Designing a minibinder against an AtuA-like ferredoxin-fold protein

A lysine stands between two glutamates on a helix, beside a β-strand whose backbone can form hydrogen bonds. This site belongs to the target, a bacterial AtuA-like ferredoxin-fold domain-containing protein, and the binder is a 76-residue miniprotein. Every structure and binding effect described here is computed, with nothing measured.

Target sequence: MKIKLIDIAHGRSGDKGDAANVGIIAYDDAGYDIIKKHLTTERVKEHFKGICFGIIERYELPNLRALNFILNNTLGGGGTVSLKHDAQGKTLAAALLRMEIEV

Starting binder: SPEHLDATEEKDGRRVTVSVDGDDQRVTLNGEELVVKSYRRLSPSEHVFDVEDRDGRRGRVRVDTARGELDFKYQN

Backbone model:
């Protein structure tokens, strides 16, 4: 069965120097178990191919049912330029939430 | 003490994943799981893996989370 990440979680993203920070917060415990198992740094690296050119790191925040990703070397040419698309609804969090997961 | 690392880098036609969960260390290269011969944490941000592929070729993965860098090299 395929689901979209947006069906089980919400997200937020921001700029942190040359890196981007993307948080994915599950709505409940079942969603958290799904993202913990399936939302790997390998999947996120492939999802942002051509956008993120550095290492992707993942950190678990179980008390918040959340995962936090550091996407290094993502905002090429000046980190703030890519995030100015937030006013147009084109955030890195919104982009990640479109991922499909096979459960 | 527990050590945790979960990271992926793809560059120059190679995809490298590393994970550390306590005593469990895993490294993959383009989807192939490599044998971890040794793991050392040189500092809070630096991790070094000596690995071997299925053909017996030795390699080294070096991760620096403070610099956001991962490097893989065969050691000949």
């Amino acid at each position: 069965m395929k689901i979209k990440l947006i069906d089980i979680a919400h997200g937020r993203s921001g700029d942190k120097g040359d890196a981007a920070n993307v948080g994915i917060i599950a709505y409940d415990d079942a969603g958290y178990d799904i993202i913990k198992k399936h939302l790997t740094t390998e999947r996120v690296k492939e999802h942002f191919k051509g956008i993120c050119f550095g290492i992707i790191e993942r950190y678990e925040l179980p008390n918040l049912r959340a995962l936090n990703f550091i996407l290094n070397n993502t905002l090429g040419g000046g980190g703030t330029v890519s995030l100015k698309h937030d006013a147009q609804g084109k955030t890195l969090a919104a982009a990640l939430l479109r991922m499909e997961i096979e459960v | 003490s527990p050590e945790h690392l979960d990271a992926t880098e793809e560059k120059d036609g190679r995809r490298v994943t590393v994970s550390v969960d306590g005593d469990d260390q895993r490294v993959t290269l383009n989807g192939e799981e490599l044998v971890v011969k040794s793991y050392r944490r040189l500092s809070p941000s630096e991790h070094v893996f000596d690995v071997e592929d299925r053909d017996g070729r030795r390699g080294r993965v070096r991760v620096d989370t403070a610099r956001g860098e991962l490097d893989f090299k065969y050691q000949n």

Each trial makes substitutions in the template, the best binder design so far, and is compared with it.

1. What happens when two acids in the binder's first strand trade lengths, D6→E/E9→D? Result: the variant is expected to be a far stronger binder, and becomes the template. The start has no reliably predicted placement on the target. Now E6 rests against target T40 and T41, hydrogen-bonds to T41's side chain and backbone, and makes both a backbone hydrogen bond and a salt bridge with target R58. D9 forms a salt bridge with target K45 and lies against I55. The new lengths may suit these partners, but neither substitution can be credited alone.

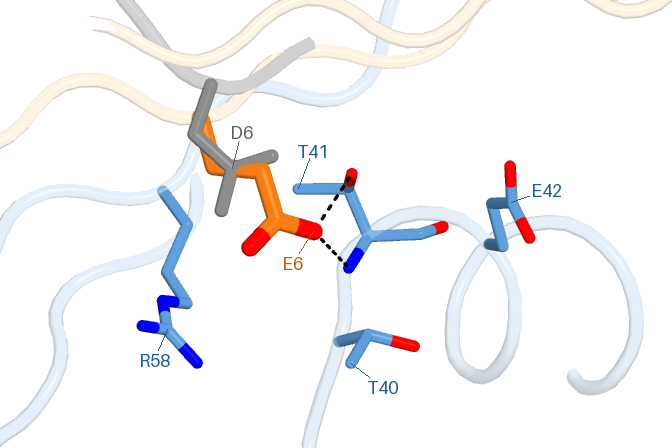
D6→E with target T40, T41, E42 and R58, showing the old side chain in gray, the new in orange and target residues in blue. Dashes in these pictures mark polar contacts in a single prediction; the description keeps to bonds found in a majority of the models.

2. Does a larger hydrophobic side chain in strand 6, V63→L, matter? Result: a stronger binder is expected, and L63 is carried forward. Valine and leucine both only graze target I55, so direct contact does not explain the gain. Elsewhere, binder H4 gains a backbone hydrogen bond with target E60, while P2 leaves target Y59 and E6 loses its T40 contact and R58 salt bridge.

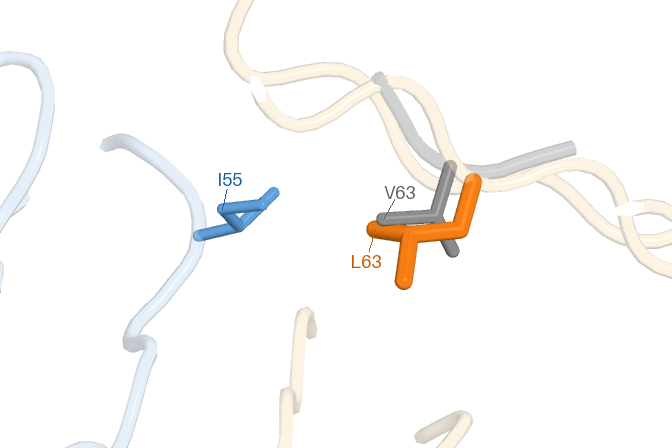
V63→L beside target I55.

3. What if a ring replaces an acid in strand 1, E10→F? Result: this design is expected to be a stronger binder, so F10 joins the template. The glutamate hardly reaches target K45, whereas phenylalanine lies against both K45 and E46. Charged side chains have hydrocarbon stems, which probably give the ring a surface to cover.

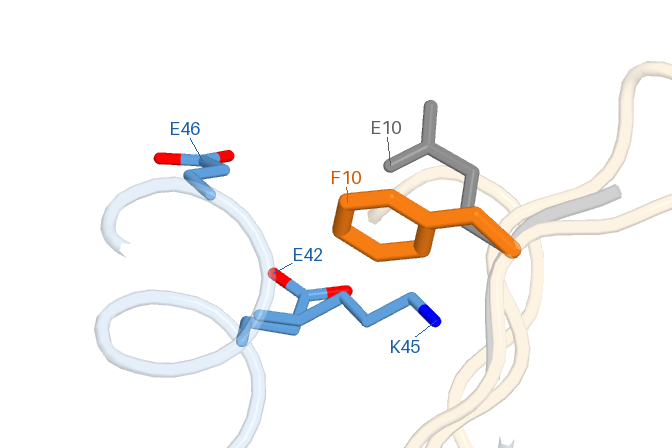
E10→F with target E42, K45 and E46.

4. How does D9→H/H47→R fare? Result: the prediction is a weaker binder, and the template stands. H9 contacts target G54 and I55 but lacks the aspartate's salt bridge to K45. Binder position 47, in strand 5, has no lasting contact with the target before or after. The lost charge pair is the likelier cause, though the substitutions are not separated.

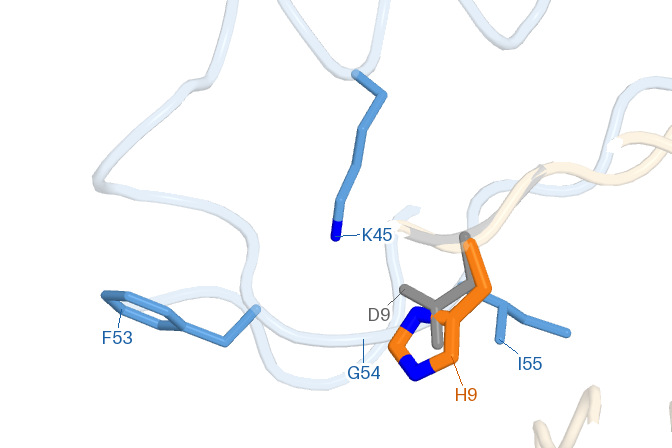
D9→H with target K45, F53, G54 and I55.

5. What follows from H4→K/A7→W, both in strand 1? Result: the variant is expected to be a far weaker binder and is set aside. In the template, H4 pairs its backbone with target E60, and A7 sits against target E57. The variant cannot be placed with confidence. Tryptophan may be too bulky for the alanine's space, but the lysine could also contribute.

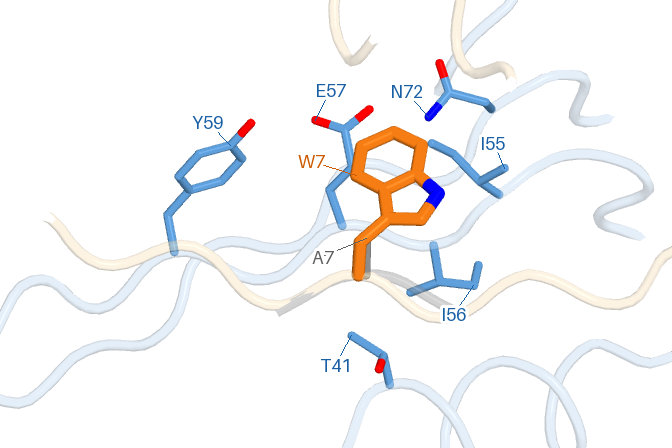
A7→W, overlaid on the template's pose, with target T41, I55, I56, E57, Y59 and N72.

6. Does removing a charge from strand 7, E69→A, make a difference? Result: predicted binding is about the same, and the template keeps E69. Both side chains merely brush target I55, suggesting that the carboxylate contributes little there.

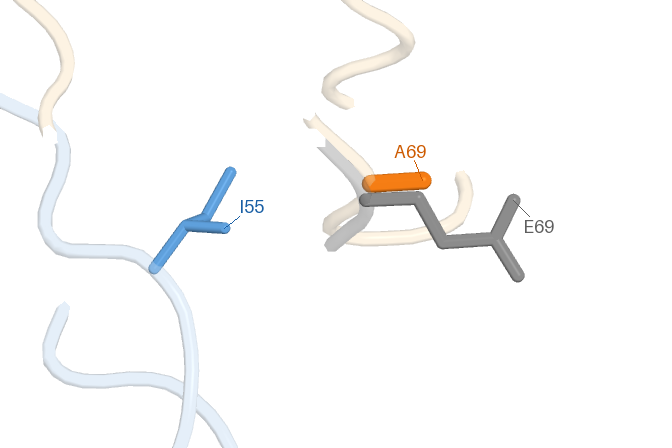
E69→A beside target I55.

7. What does a large aromatic side chain do in D9→W? Result: a much weaker binder is expected, so D9 stays. Tryptophan still touches target I55, but the K45 salt bridge is gone. Binder F10 also comes off K45 and E46, and H4 loses its backbone bond to E60, although R15 gains packing against target E42. The bulk seems to disturb the strand well beyond one position.

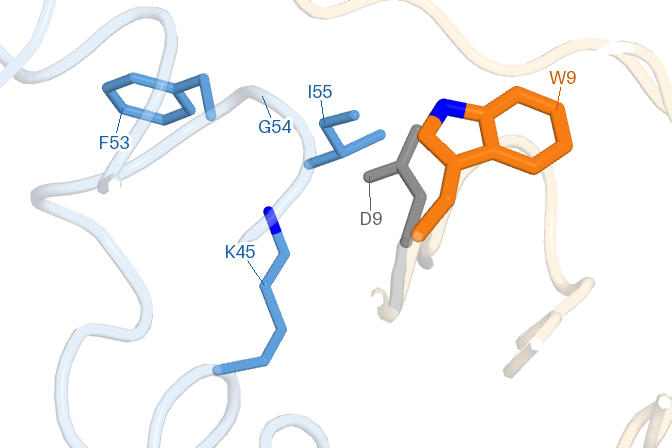
D9→W among target K45, F53, G54 and I55.

8. And a hydrophobic residue in strand 2, R15→I? Result: this is expected to be a far weaker binder, and R15 remains. Arginine forms a salt bridge with target E42, while isoleucine only rests against it. That acid apparently needs a countercharge more than a nonpolar neighbor.

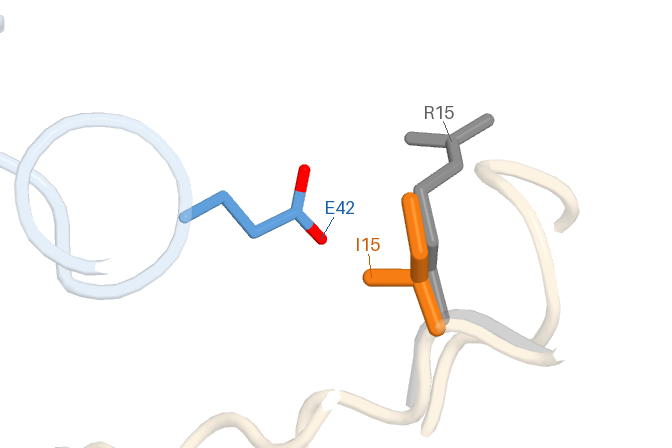
R15→I beside target E42.

9. What comes of a β-branched side chain in strand 7, E69→V? Result: the variant is expected to be a comparable binder, leaving the template unchanged. Valine generally suits strands, but like glutamate and alanine it scarcely meets target I55. This position appears peripheral.

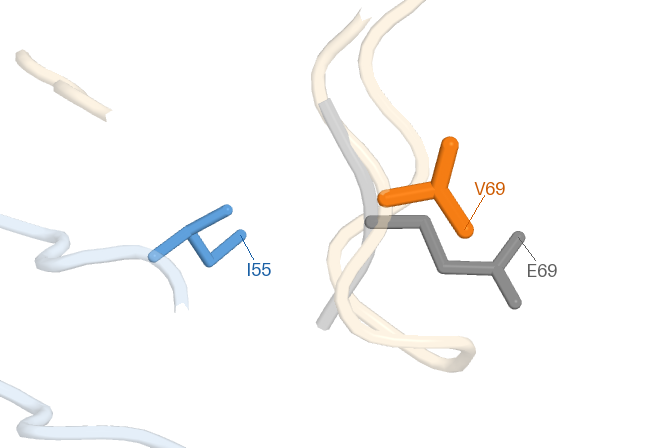
E69→V beside target I55.

10. How does a positive charge compare with a ring, F10→R? Result: the arginine variant is expected to be a weaker binder and is not kept. Packing against target K45 and E46 gives way to a salt bridge with E46, and binder R15 adds packing against E42. An exposed charge pair may be worth less than the ring's coverage, especially with the positive K45 nearby.

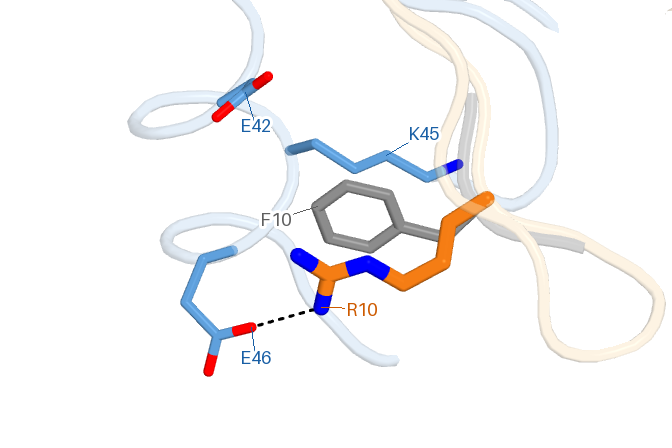
F10→R with target E42, K45 and E46.

11. What is the effect of H4→Q/F10→E? Result: a far weaker binder is predicted, and neither substitution is retained. Q4 still touches target E60 but lacks the backbone hydrogen bond, and E10 only skims K45 where the ring covered K45 and E46. Reversing trial 3 should carry a cost, and looser strand pairing plausibly adds to it.

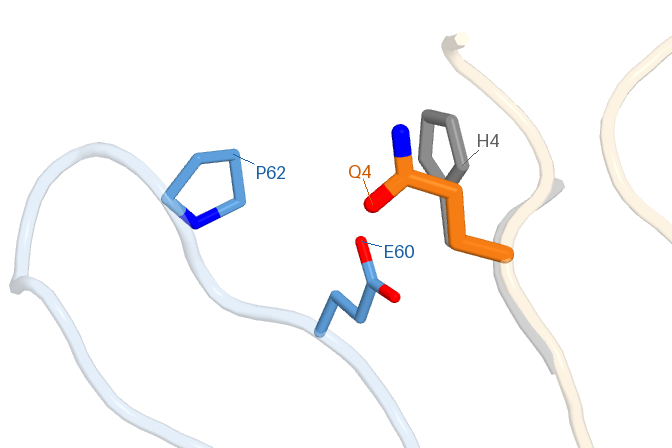
H4→Q with target E60 and P62.

12. What about H4→I/F10→E? Result: binding is expected to be roughly unchanged, and the template stays. E10 again gives up the ring's packing, but I4 keeps both the contact and the backbone bond with target E60. Binder E3 and R15 gain packing against target Y59 and E42, respectively. Only position 4 differs from trial 11, so isoleucine, a good strand former, may be offsetting the loss of F10.

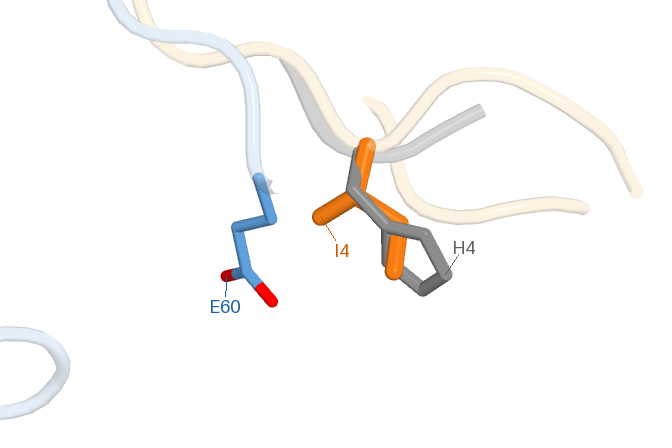
H4→I beside target E60.

13. How does a short, neutral polar residue serve in R15→N? Result: the design is expected to be a weaker binder, so the template keeps arginine. The salt bridge with target E42 dwindles to a glancing contact, and binder F10 leaves K45 and E46. As with isoleucine, the missing charge and reach are the probable cause.

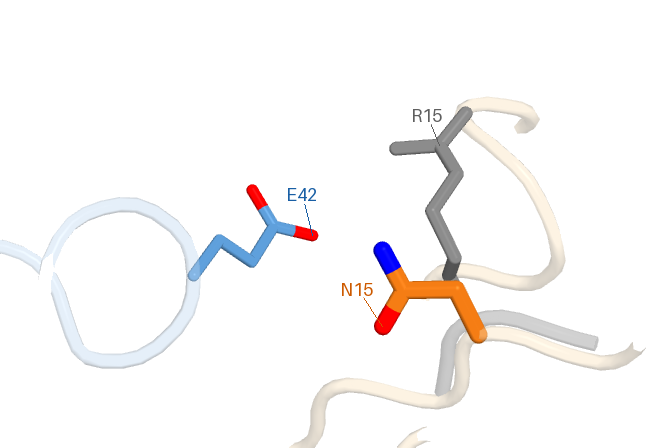
R15→N beside target E42.

14. What happens with a charge in strand 1, L5→R? Result: a much weaker binder is expected, and L5 stays. Either side chain lies against target Y59, but the neighboring contacts shift. Binder H4 trades its backbone pairing with E60 for another hydrogen bond to that residue, T8 loses its hydrogen bond to T41, and F10 leaves E46, while R15 gains packing against E42. Leucine may seat the strand better.

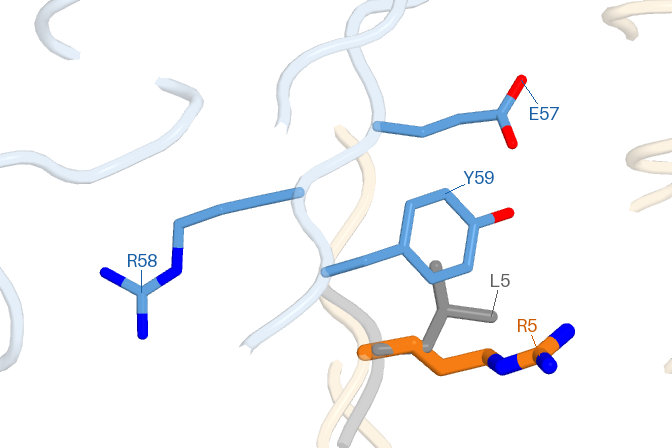
L5→R with target E57, R58 and Y59.

15. What does a modest increase in size, A7→T, bring? Result: this variant is expected to be a far weaker binder and is dropped. Alanine nestles against target E57, whereas with threonine no dependable complex is predicted. This single substitution suggests very little room at position 7, consistent with trial 5.

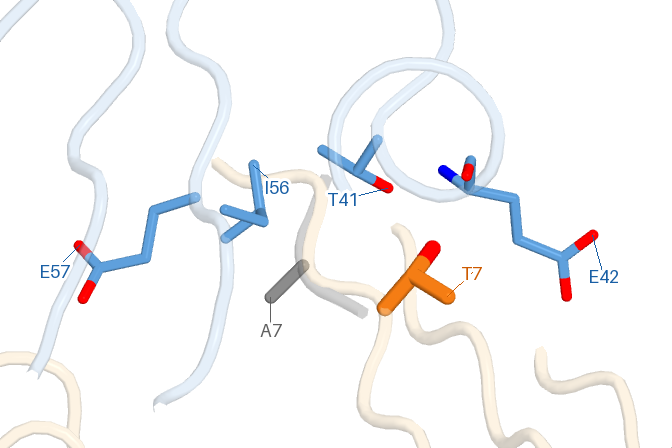
A7→T, overlaid on the template's pose, with target T41, E42, I56 and E57.

16. How do adjacent acids perform in D9→E/F10→D? Result: the expectation is a weaker binder, and the template holds. E9 preserves the salt bridge to target K45 and the contact with I55. D10 touches K45 but not E46, and binder R15 gains packing against E42. Losing the ring fits the other position 10 variants, though a cost from E9 cannot be excluded.

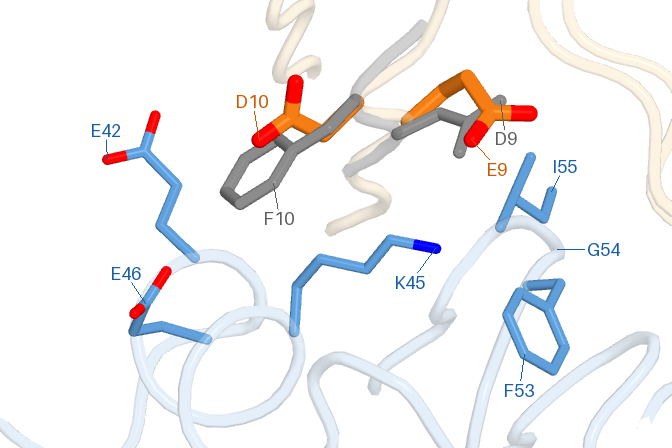
D9→E/F10→D with target E42, K45, E46, F53, G54 and I55.

The best design overall is the template from trial 3, carrying D6→E/E9→D/E10→F/V63→L. It has a confidently predicted interface and is expected to be a far stronger binder than the start.

Final binder: SPEHLEATDFKDGRRVTVSVDGDDQRVTLNGEELVVKSYRRLSPSEHVFDVEDRDGRRGRVRLDTARGELDFKYQN

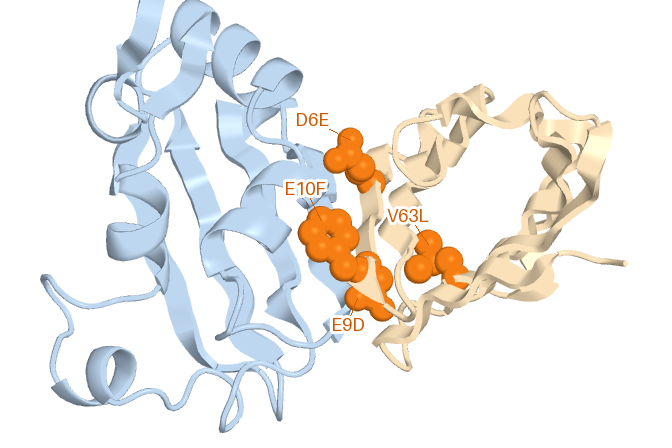
The final complex, with the target pale blue, the binder pale orange and side chains that differ from the start as orange spheres.

What, then, does this target want? The predictions favor a binder strand that pairs with the target's own, through backbone hydrogen bonds from binder positions 4, 6 and 8 to target E60, R58 and I56. Along it they favor histidine or isoleucine at 4, leucine at 5 against Y59, and a small alanine at 7 against E57, which the binder's loop residue T65 also touches. Glutamate at 6 and threonine at 8 supply hydrogen bonds to target T41.

Toward the target's helix, the predictions favor aspartate at 9 for K45, phenylalanine at 10 across K45 and E46, and arginine at 15 for E42, which binder T17 also hydrogen-bonds. Leucine is preferred to valine at 63 for unclear reasons, and position 69 tolerates the residues tried. The modelled changes to avoid are enlarging position 7, removing the charges at 9 or 15, putting a charge at 5 or 10, and loosening the backbone pairing with E60.